# Tuning a nanobody against an ASCH domain protein

A phenylalanine on one of the target's loops was the most distinctive residue of this site, offering a large aromatic surface right beside acidic neighbors. The target was an ASCH domain protein, possibly a single domain of it, and the binder was a 119-residue nanobody. All structures and binding effects here were computed, and experiments would be needed to confirm them.

Target sequence: MAMRHELKTVNPWFTDIIEGRRDFDVRKNDRGYSVGDLLVLREWTGSNYTARKVEKVVKYILRGEDFSEGVKPGYVVLGF

Starting nanobody: EVQLVESGGGVVQPGGSLRLSCAASGSTSGGAGRAWYRQAPGKQRELVALILGNTFITSADSVKGRFTISRVNAKDTVYLQMNSLRPEDTALYYCYMRTSRVSSPGVYWGQGTLVTVSS

Predicted complex (target, then binder):
Amino acid sequence: MAMRHELKTVNPWFTDIIEGRRDFDVRKNDRGYSVGDLLVLREWTGSNYTARKVEKVVKYILRGEDFSEGVKPGYVVLGF
Amino acid sequence: EVQLVESGGGVVQPGGSLRLSCAASGSTSGGAGRAWYRQAPGKQRELVALILGNTFITSADSVKGRFTISRVNAKDTVYLQMNSLRPEDTALYYCYMRTSRVSSPGVYWGQGTLVTVSS
Repeated sequence: MAMRHELKTVNPWFTDIIEGRRDFDVRKNDRGYSVGDLLVLREWTGSNYTARKVEKVVKYILRGEDFSEGVKPGYVVLGF
Repeated sequence: EVQLVESGGGVVQPGGSLRLSCAASGSTSGGAGRAWYRQAPGKQRELVALILGNTFITSADSVKGRFTISRVNAKDTVYLQMNSLRPEDTALYYCYMRTSRVSSPGVYWGQGTLVTVSS
């Protein structure tokens, strides 16, 4: 069963995702992400949400435990 | 079925450069993780560089600033540009693909291409 995750995303990463320059998000692995999950990335100013958001389906996951040279353990790279 | 073919290995002097290529063929859909690994004689295989999707790139500390991974999706090909080569970079270099297929996780390895850095 696919899960839905609402996530705060700051600029420039939010804009890079919208415009196709960035196809991943790096996060603390605090809620058990799986391939096929829906990410609702909401633009965050540091204080408030804006009206912009984008939905992405997780296509791949790289866990920091599996590649500690490049990703801190306890963190995950979510590719979409 | 995915097949990975490396090329570009050879003998080079310290300080020199080489560019490795890894062409993928077959059913490559879902193949978002591409990487280069290397294995020197008497050592364990180690990750050299990884590209996830098109934009997440990371590399081992030992090659940071010297090696660059890139990909060209129209050719299903991944490259490793190796600059400022050192004798300790001598190894058999393997390309690697990880797919995110639901029915079976796919990990694919090439047969390897030898890089020798000799004075």

Numbering runs sequentially along each chain and follows no antibody scheme.

That phenylalanine, Phe67, lay against the nanobody's framework Leu47 and CDR2 Leu50. CDR2 supplied most of the starting interface: Leu52 and Phe56 covered hydrophobic strand residues of the target, while Asn54 and Thr55 hydrogen-bonded to its Asp23. A script chose the substitutions, and each trial was built on and compared with the working design, meaning the best one so far.

## Trial 1: V102T

Val102, in the nanobody's CDR3, had no stable contact with the target and was replaced by threonine. Predicted binding was essentially unchanged, so the starting sequence remained the working design.

Thr102 made no lasting contact either. Threonine resembles valine with a hydroxyl in place of a methyl, and away from the interface that polarity probably had nothing to act on.

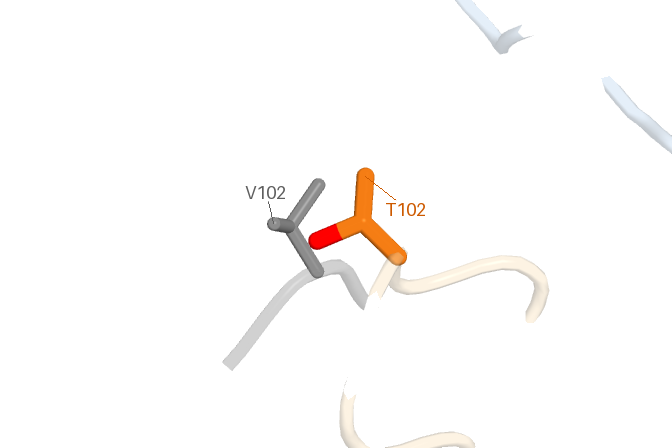
V102T with the old binder laid onto the new pose, the old side chain gray and the new one orange; target residues, blue in these close-ups, are too distant to appear. Only one of the repeated predictions is pictured each time, with dashes for its possible hydrogen bonds; the text counts only contacts that most of the models share.

## Trial 2: T58I

The nanobody's Thr58, in CDR2, rested against the target's Gly70. Changing it to isoleucine was computed to be neutral, and the substitution was not kept.

Ile58 still met Gly70 and also reached the target's Phe67. Extra hydrophobic contact looked reasonable beside an aromatic ring, but it may have been too peripheral to matter.

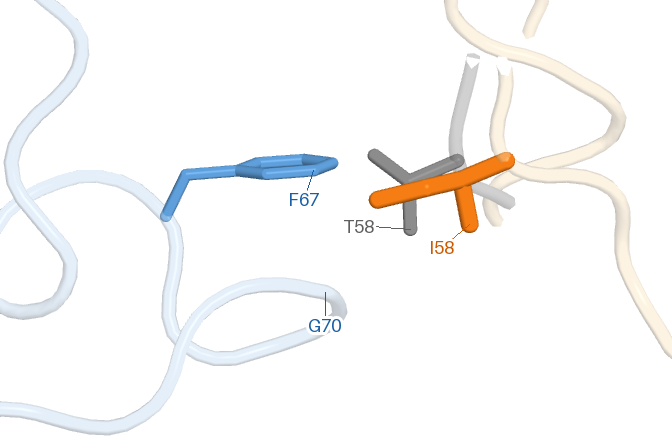
T58I beside the target's Phe67 and Gly70.

## Trial 3: L50F

Leu50 of CDR2 lay against the target's Leu62 and Phe67, and this trial put phenylalanine in its place. Predicted binding was stronger, and L50F entered the working design.

Phe50 touched the same residues. The likely gain was a better fit to existing partners, since a broad, nonpolar ring can cover a leucine and another aromatic ring more fully than a leucine can.

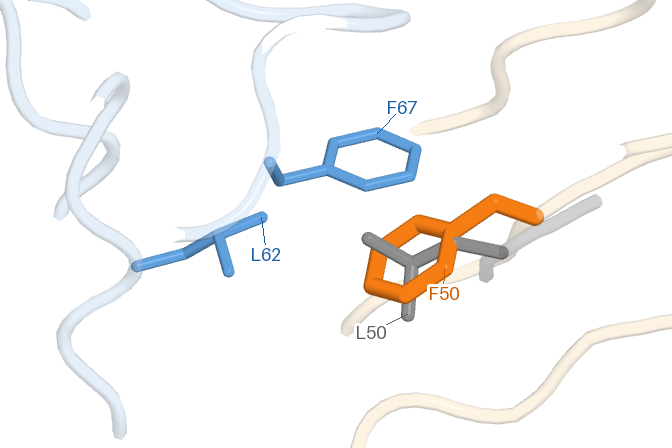
L50F with the target's Leu62 and Phe67.

## Trial 4: G33P

Gly33, a CDR1 residue with no persistent target contact, became proline. The substitution was computed to be favorable and was carried forward with L50F.

Pro33 did not settle against the target either. Elsewhere, the nanobody's Arg98 gained packing against the target's Asp66, while its Thr58 lost contact with Gly70. Proline restricts a backbone that glycine leaves flexible, so it may have steadied CDR1 and the neighboring CDR3, though the contacts alone did not establish that.

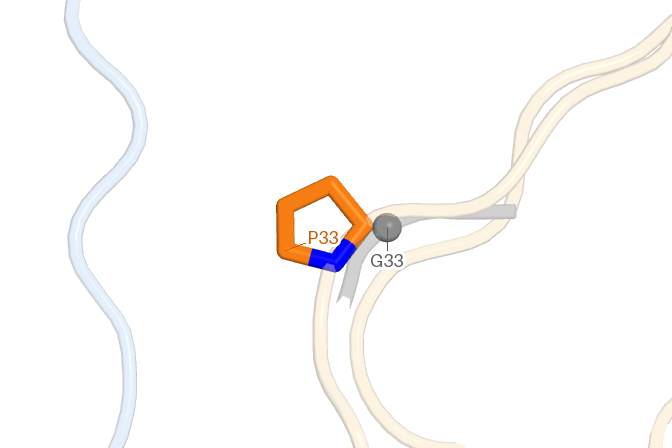
G33P, with no target residue near enough to be drawn.

## Trial 5: V102T

The valine-to-threonine substitution was tried on the design carrying L50F+G33P, where the nanobody's Val102 still had no regular partner. It was expected neither to help nor to hurt, and valine stayed.

Thr102 again formed no stable contact. The earlier changes had apparently not brought this part of CDR3 into play.

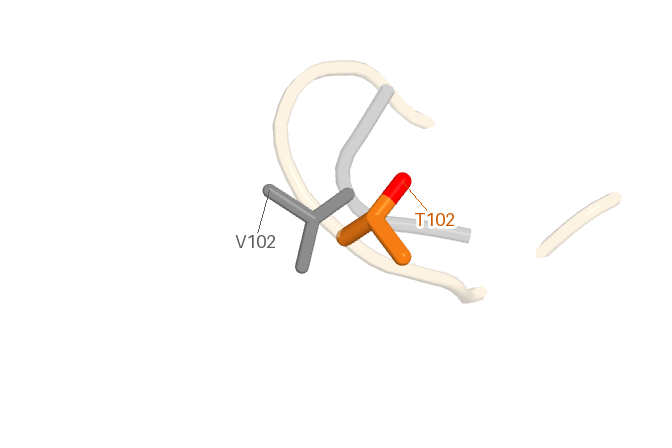
V102T in the L50F+G33P background, with no target residue within drawing range.

## Trial 6: R98K

Arg98 in CDR3 lay against Asp66, a helical residue of the target, and formed a salt bridge with it. Substituting lysine gave weaker predicted binding, so the working design kept arginine.

Lys98 held no consistent contact with the target despite having the same charge. Arginine reaches farther, and its flat guanidinium group can both pack and donate hydrogen bonds to a carboxylate. That reach and geometry probably mattered in addition to charge.

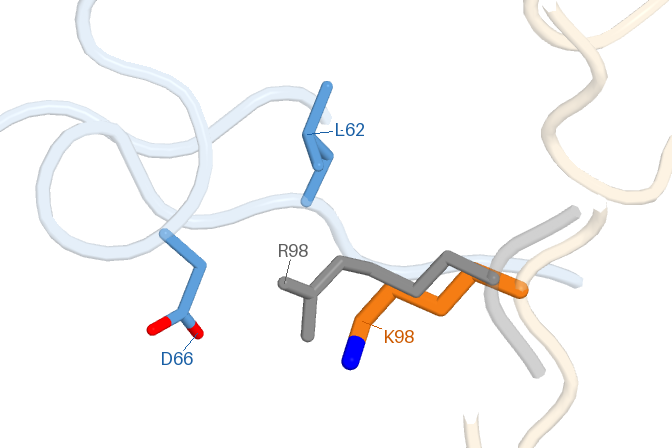
R98K near the target's Leu62 and Asp66.

## Trial 7: F50W+F56Y

Two CDR2 rings were enlarged together. Phe50 had been touching the target's Leu62 and Phe67, and Phe56 its Phe24, Val71 and Val77. The pair was computed to be strongly unfavorable and was discarded.

Trp50 kept its partners and added Gly70 and Val71, while Tyr56 retained Phe24 and Val77 but traded Val71 for Val26. The nanobody's Pro33 now met Leu62, and its Tyr37 and Tyr96 met Phe67, which Thr58 no longer touched.

These shifts suggested that the interface had rearranged, gaining contacts without fitting better. The bulk of tryptophan, a hydroxyl among nonpolar residues, or both could have been responsible.

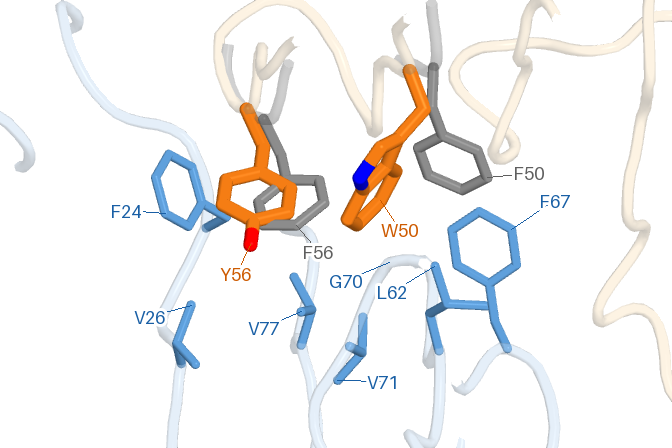
F50W+F56Y among the target's Phe24, Val26, Leu62, Phe67, Gly70, Val71 and Val77.

## Trial 8: G53R+T58F

In CDR2, Gly53 only grazed the target's Asp23, and Thr58 by now rested on Phe67. They became arginine and phenylalanine, respectively. Predicted binding stayed about level, and neither substitution was adopted.

Arg53 lay along the target's Asp23, Gly79 and Phe80 and hydrogen-bonded to the Phe80 backbone, but it also came near the positively charged Lys59. Phe58 spread across Phe67, Glu69 and Gly70. Meanwhile, the nanobody's Gly31 lost its backbone hydrogen bond to the target's Tyr60. Gains and costs may have canceled, though the individual effects could not be separated.

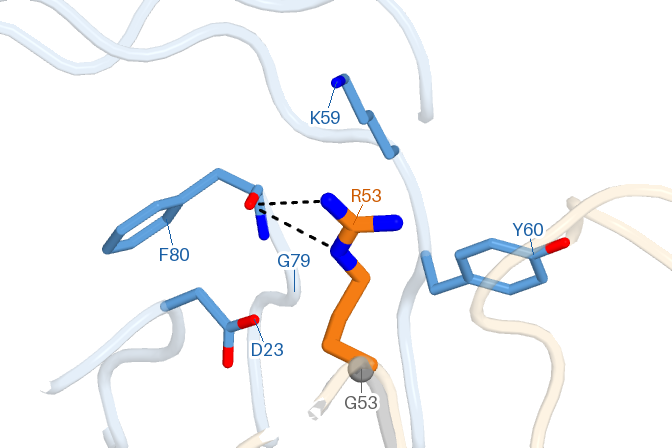
G53R with the target's Asp23, Lys59, Tyr60, Gly79 and Phe80.

## Trial 9: S29Y

Ser29 in CDR1, which only brushed the target's Tyr60, was changed to tyrosine. The computed effect was negligible, leaving the working design as it was.

Tyr29 made the same marginal contact. Aromatic rings can stack when their positions allow it, but this one seemed too far out to use Tyr60.

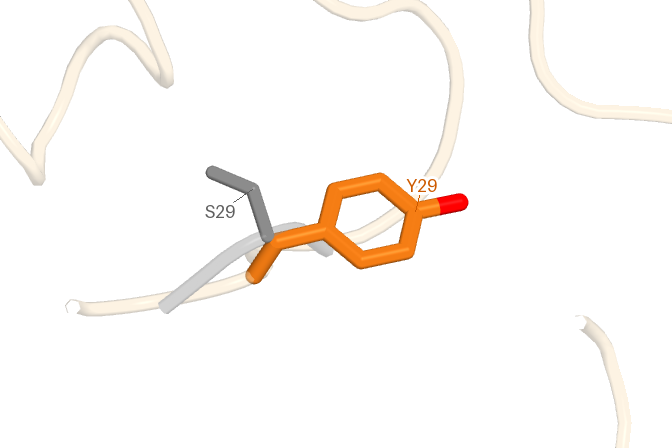
S29Y, with no target residue close enough to show.

## Trial 10: A32S+T55G

The nanobody's Ala32, in CDR1, sat against the target's Tyr60. Its Thr55, in CDR2, lay along Arg21, Arg22, Asp23 and Phe24, hydrogen-bonding to both the backbone and side chain of Asp23. Replacing Ala32 with serine and Thr55 with glycine was expected to hurt badly, and the pair was dropped.

The variant could not be placed reliably on the target, so there were no new contacts to interpret. Glycine removed threonine's hydroxyl and packing surface and loosened the backbone, a plausible cause. However, the polar serine beside Tyr60 could also have contributed.

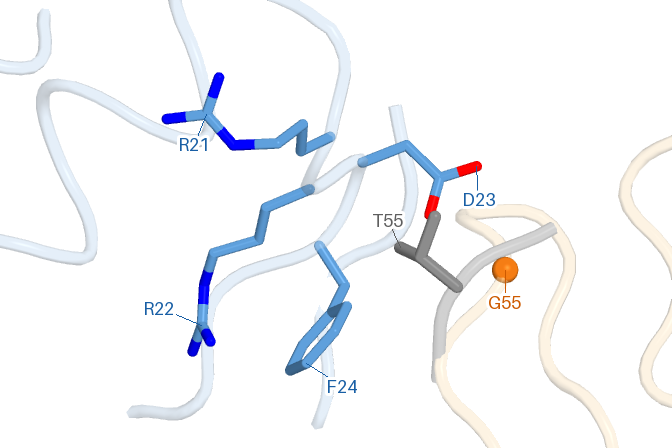
T55G laid onto the earlier design's pose, with the target's Arg21, Arg22, Asp23 and Phe24.

## Trial 11: G53S

Gly53, at the fringe of contact with the target's Asp23, was changed to serine. Predicted binding was much weaker, and glycine was retained.

No dependable pose emerged. Glycine may permit a CDR2 turn that other residues find costly, but the much larger arginine had been tolerated alongside T58F, so simple crowding was a poor explanation. That variant's added contacts might have repaid a cost that serine could not, but the cause remained uncertain.

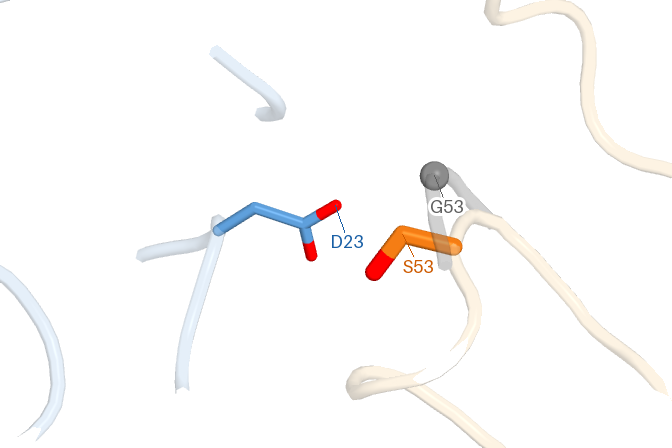
G53S laid onto the earlier design's pose, next to the target's Asp23.

## Trial 12: T55D

This trial put aspartate in place of the nanobody's Thr55, which lined the target from Arg21 to Phe24 and hydrogen-bonded to Asp23. The change was computed to be highly unfavorable and was rejected.

Again the modelled complex was too uncertain to read. Although the target's arginines might seem to invite an acid, the hydrogen-bonding partner here was Asp23. Aspartate would probably repel it and could not replace threonine's hydroxyl as a donor. Loss of that hydroxyl was also consistent with the A32S+T55G result.

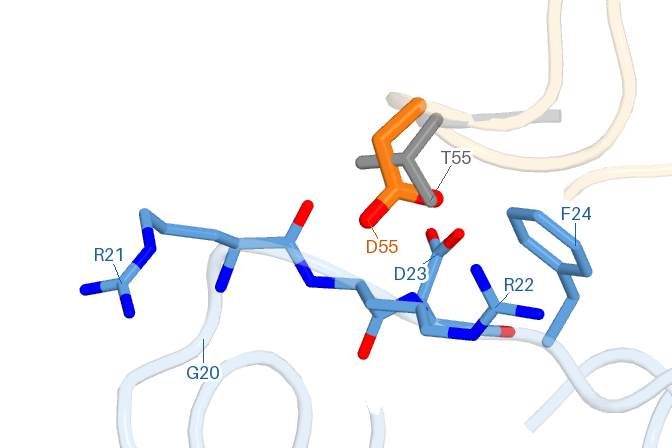
T55D laid onto the earlier design's pose, with the target's Gly20, Arg21, Arg22, Asp23 and Phe24.

## Trial 13: F50Y

The nanobody's Phe50, seated against the target's Leu62 and Phe67, gained a hydroxyl by becoming tyrosine. Predicted binding fell sharply, so phenylalanine stayed.

Tyr50 touched the same residues, while the backbone hydrogen bond from the nanobody's Gly31 to the target's Tyr60 disappeared. That bond had also gone in trial 8 without a net penalty, making it an incomplete explanation. More likely, the hydroxyl was poorly accommodated in a snug, nonpolar space, a reading that also fit the result for the tryptophan-containing pair.

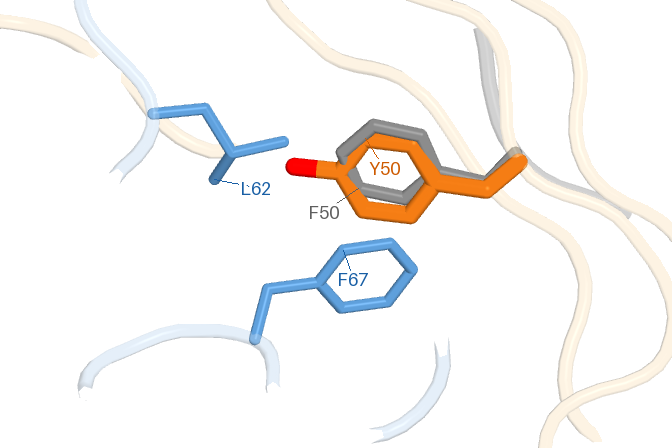
F50Y against the target's Leu62 and Phe67.

## Trial 14: S29F+T58R

Ser29 in CDR1 skimmed the target's Tyr60, and Thr58 in CDR2 rested on Phe67. They were replaced by phenylalanine and arginine, respectively. Together they were expected to help, and both joined the working design.

Phe29 remained at the margin of Tyr60, Arg58 lay against Phe67, and the nanobody's Ala32 lost its contact with Tyr60. These contacts did not explain the gain. Arginine can interact favorably with an aromatic face and might complement the target's nearby Glu69, but no salt bridge appeared there. Neither substitution was tried alone, so the credit belonged to the pair.

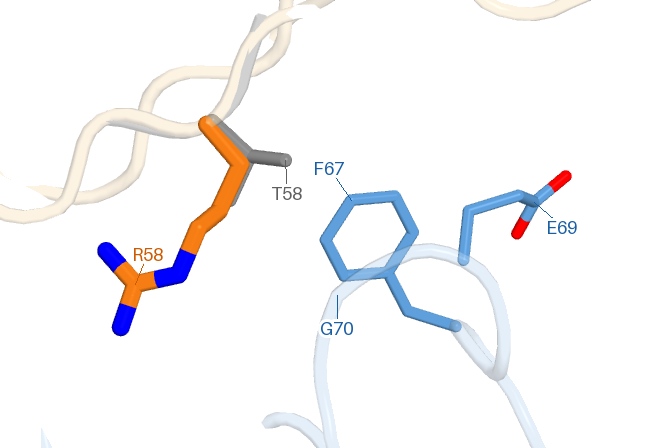
T58R near the target's Phe67, Glu69 and Gly70.

## Trial 15: V102T

With S29F+T58R in place, the nanobody's Val102 still lacked a steady partner and was again changed to threonine. Predicted binding hardly moved, and the substitution was left out.

Thr102 stayed out of regular contact. Matching results in three backgrounds suggested that the interface was indifferent to this swap.

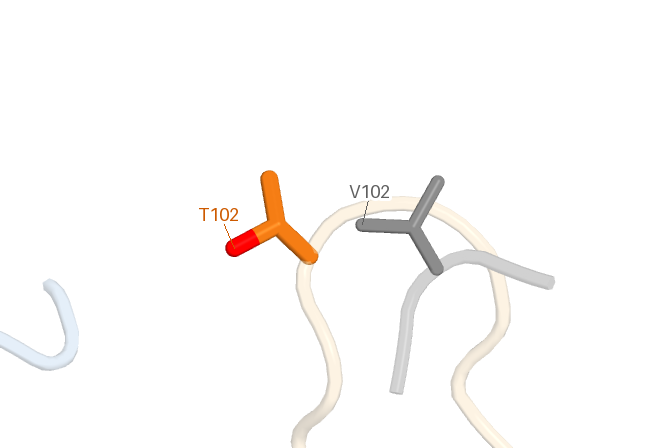
V102T with the old binder laid onto the new pose and no target residue near enough to draw.

## Trial 16: G31V

Gly31 in CDR1 formed a backbone hydrogen bond to the target's Tyr60. Putting valine there was computed to be unfavorable, and the working design was unchanged.

Val31 leaned on the target's Lys59 and no longer made that bond. The nanobody's Pro33 gained contact with Tyr60, while its Leu52 lost it. A branched side chain probably shifted CDR1 and disturbed the packing around Tyr60.

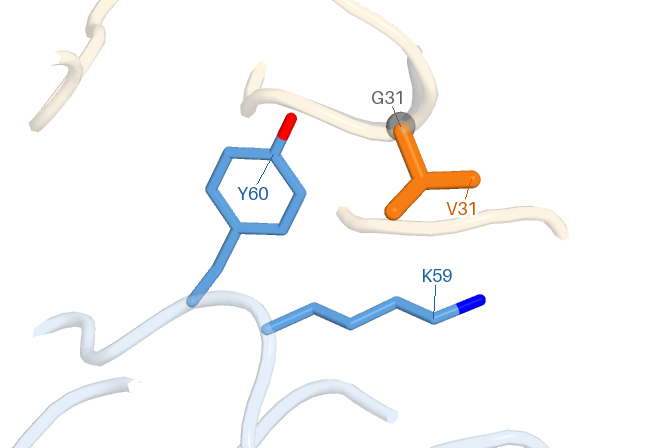
G31V beside the target's Lys59 and Tyr60.

## The resulting design

The best design overall came from trial 14 and carried S29F+G33P+L50F+T58R. Its predicted binding was much stronger than that of the starting nanobody, and its interface was modelled with confidence.

Final sequence: EVQLVESGGGVVQPGGSLRLSCAASGSTFGGAPRAWYRQAPGKQRELVAFILGNTFIRSADSVKGRFTISRVNAKDTVYLQMNSLRPEDTALYYCYMRTSRVSSPGVYWGQGTLVTVSS

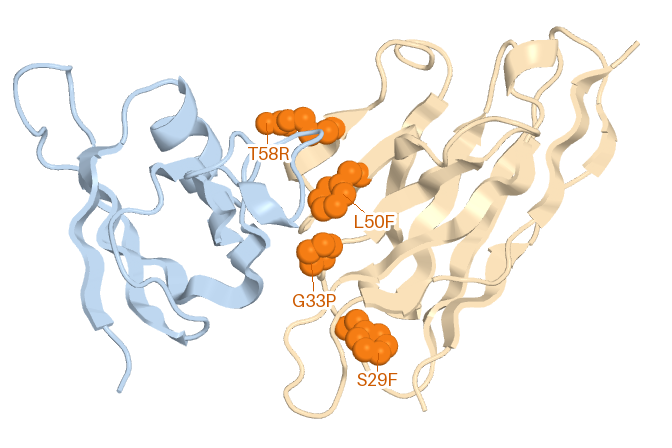
The final complex, with the target pale blue, the binder pale orange and the side chains that differ from the start as orange spheres.

## What this target wants from a binder

The predictions favored close, nonpolar coverage of the target's hydrophobic surface. The nanobody's Phe50 covered Leu62 and Phe67, Leu52 met Tyr60, Leu62 and Val77, and Phe56 met Phe24, Phe67, Val71 and Val77. Leu47 and Arg58 completed the packing around Phe67. At position 50, phenylalanine was preferred to both leucine and tyrosine.

Around that core, the predictions favored specific polar partners. The target's Asp23 was served by the backbone of Asn54 and by Thr55, where a small hydroxyl-bearing side chain appeared important. Its Asp66 called for arginine at binder position 98. For loop shape, the favored choices were glycine at 31, proline at 33 and, as the safest option, glycine at 53. Phe29 and Arg58 were supported only as a pair.

The changes to avoid, by these estimates, were tyrosine at 50, aspartate at 55, serine at 53, lysine at 98, valine at 31, and the combinations F50W+F56Y and A32S+T55G. Added contacts alone were a poor guide, since several variants touched more of the target without improving predicted binding.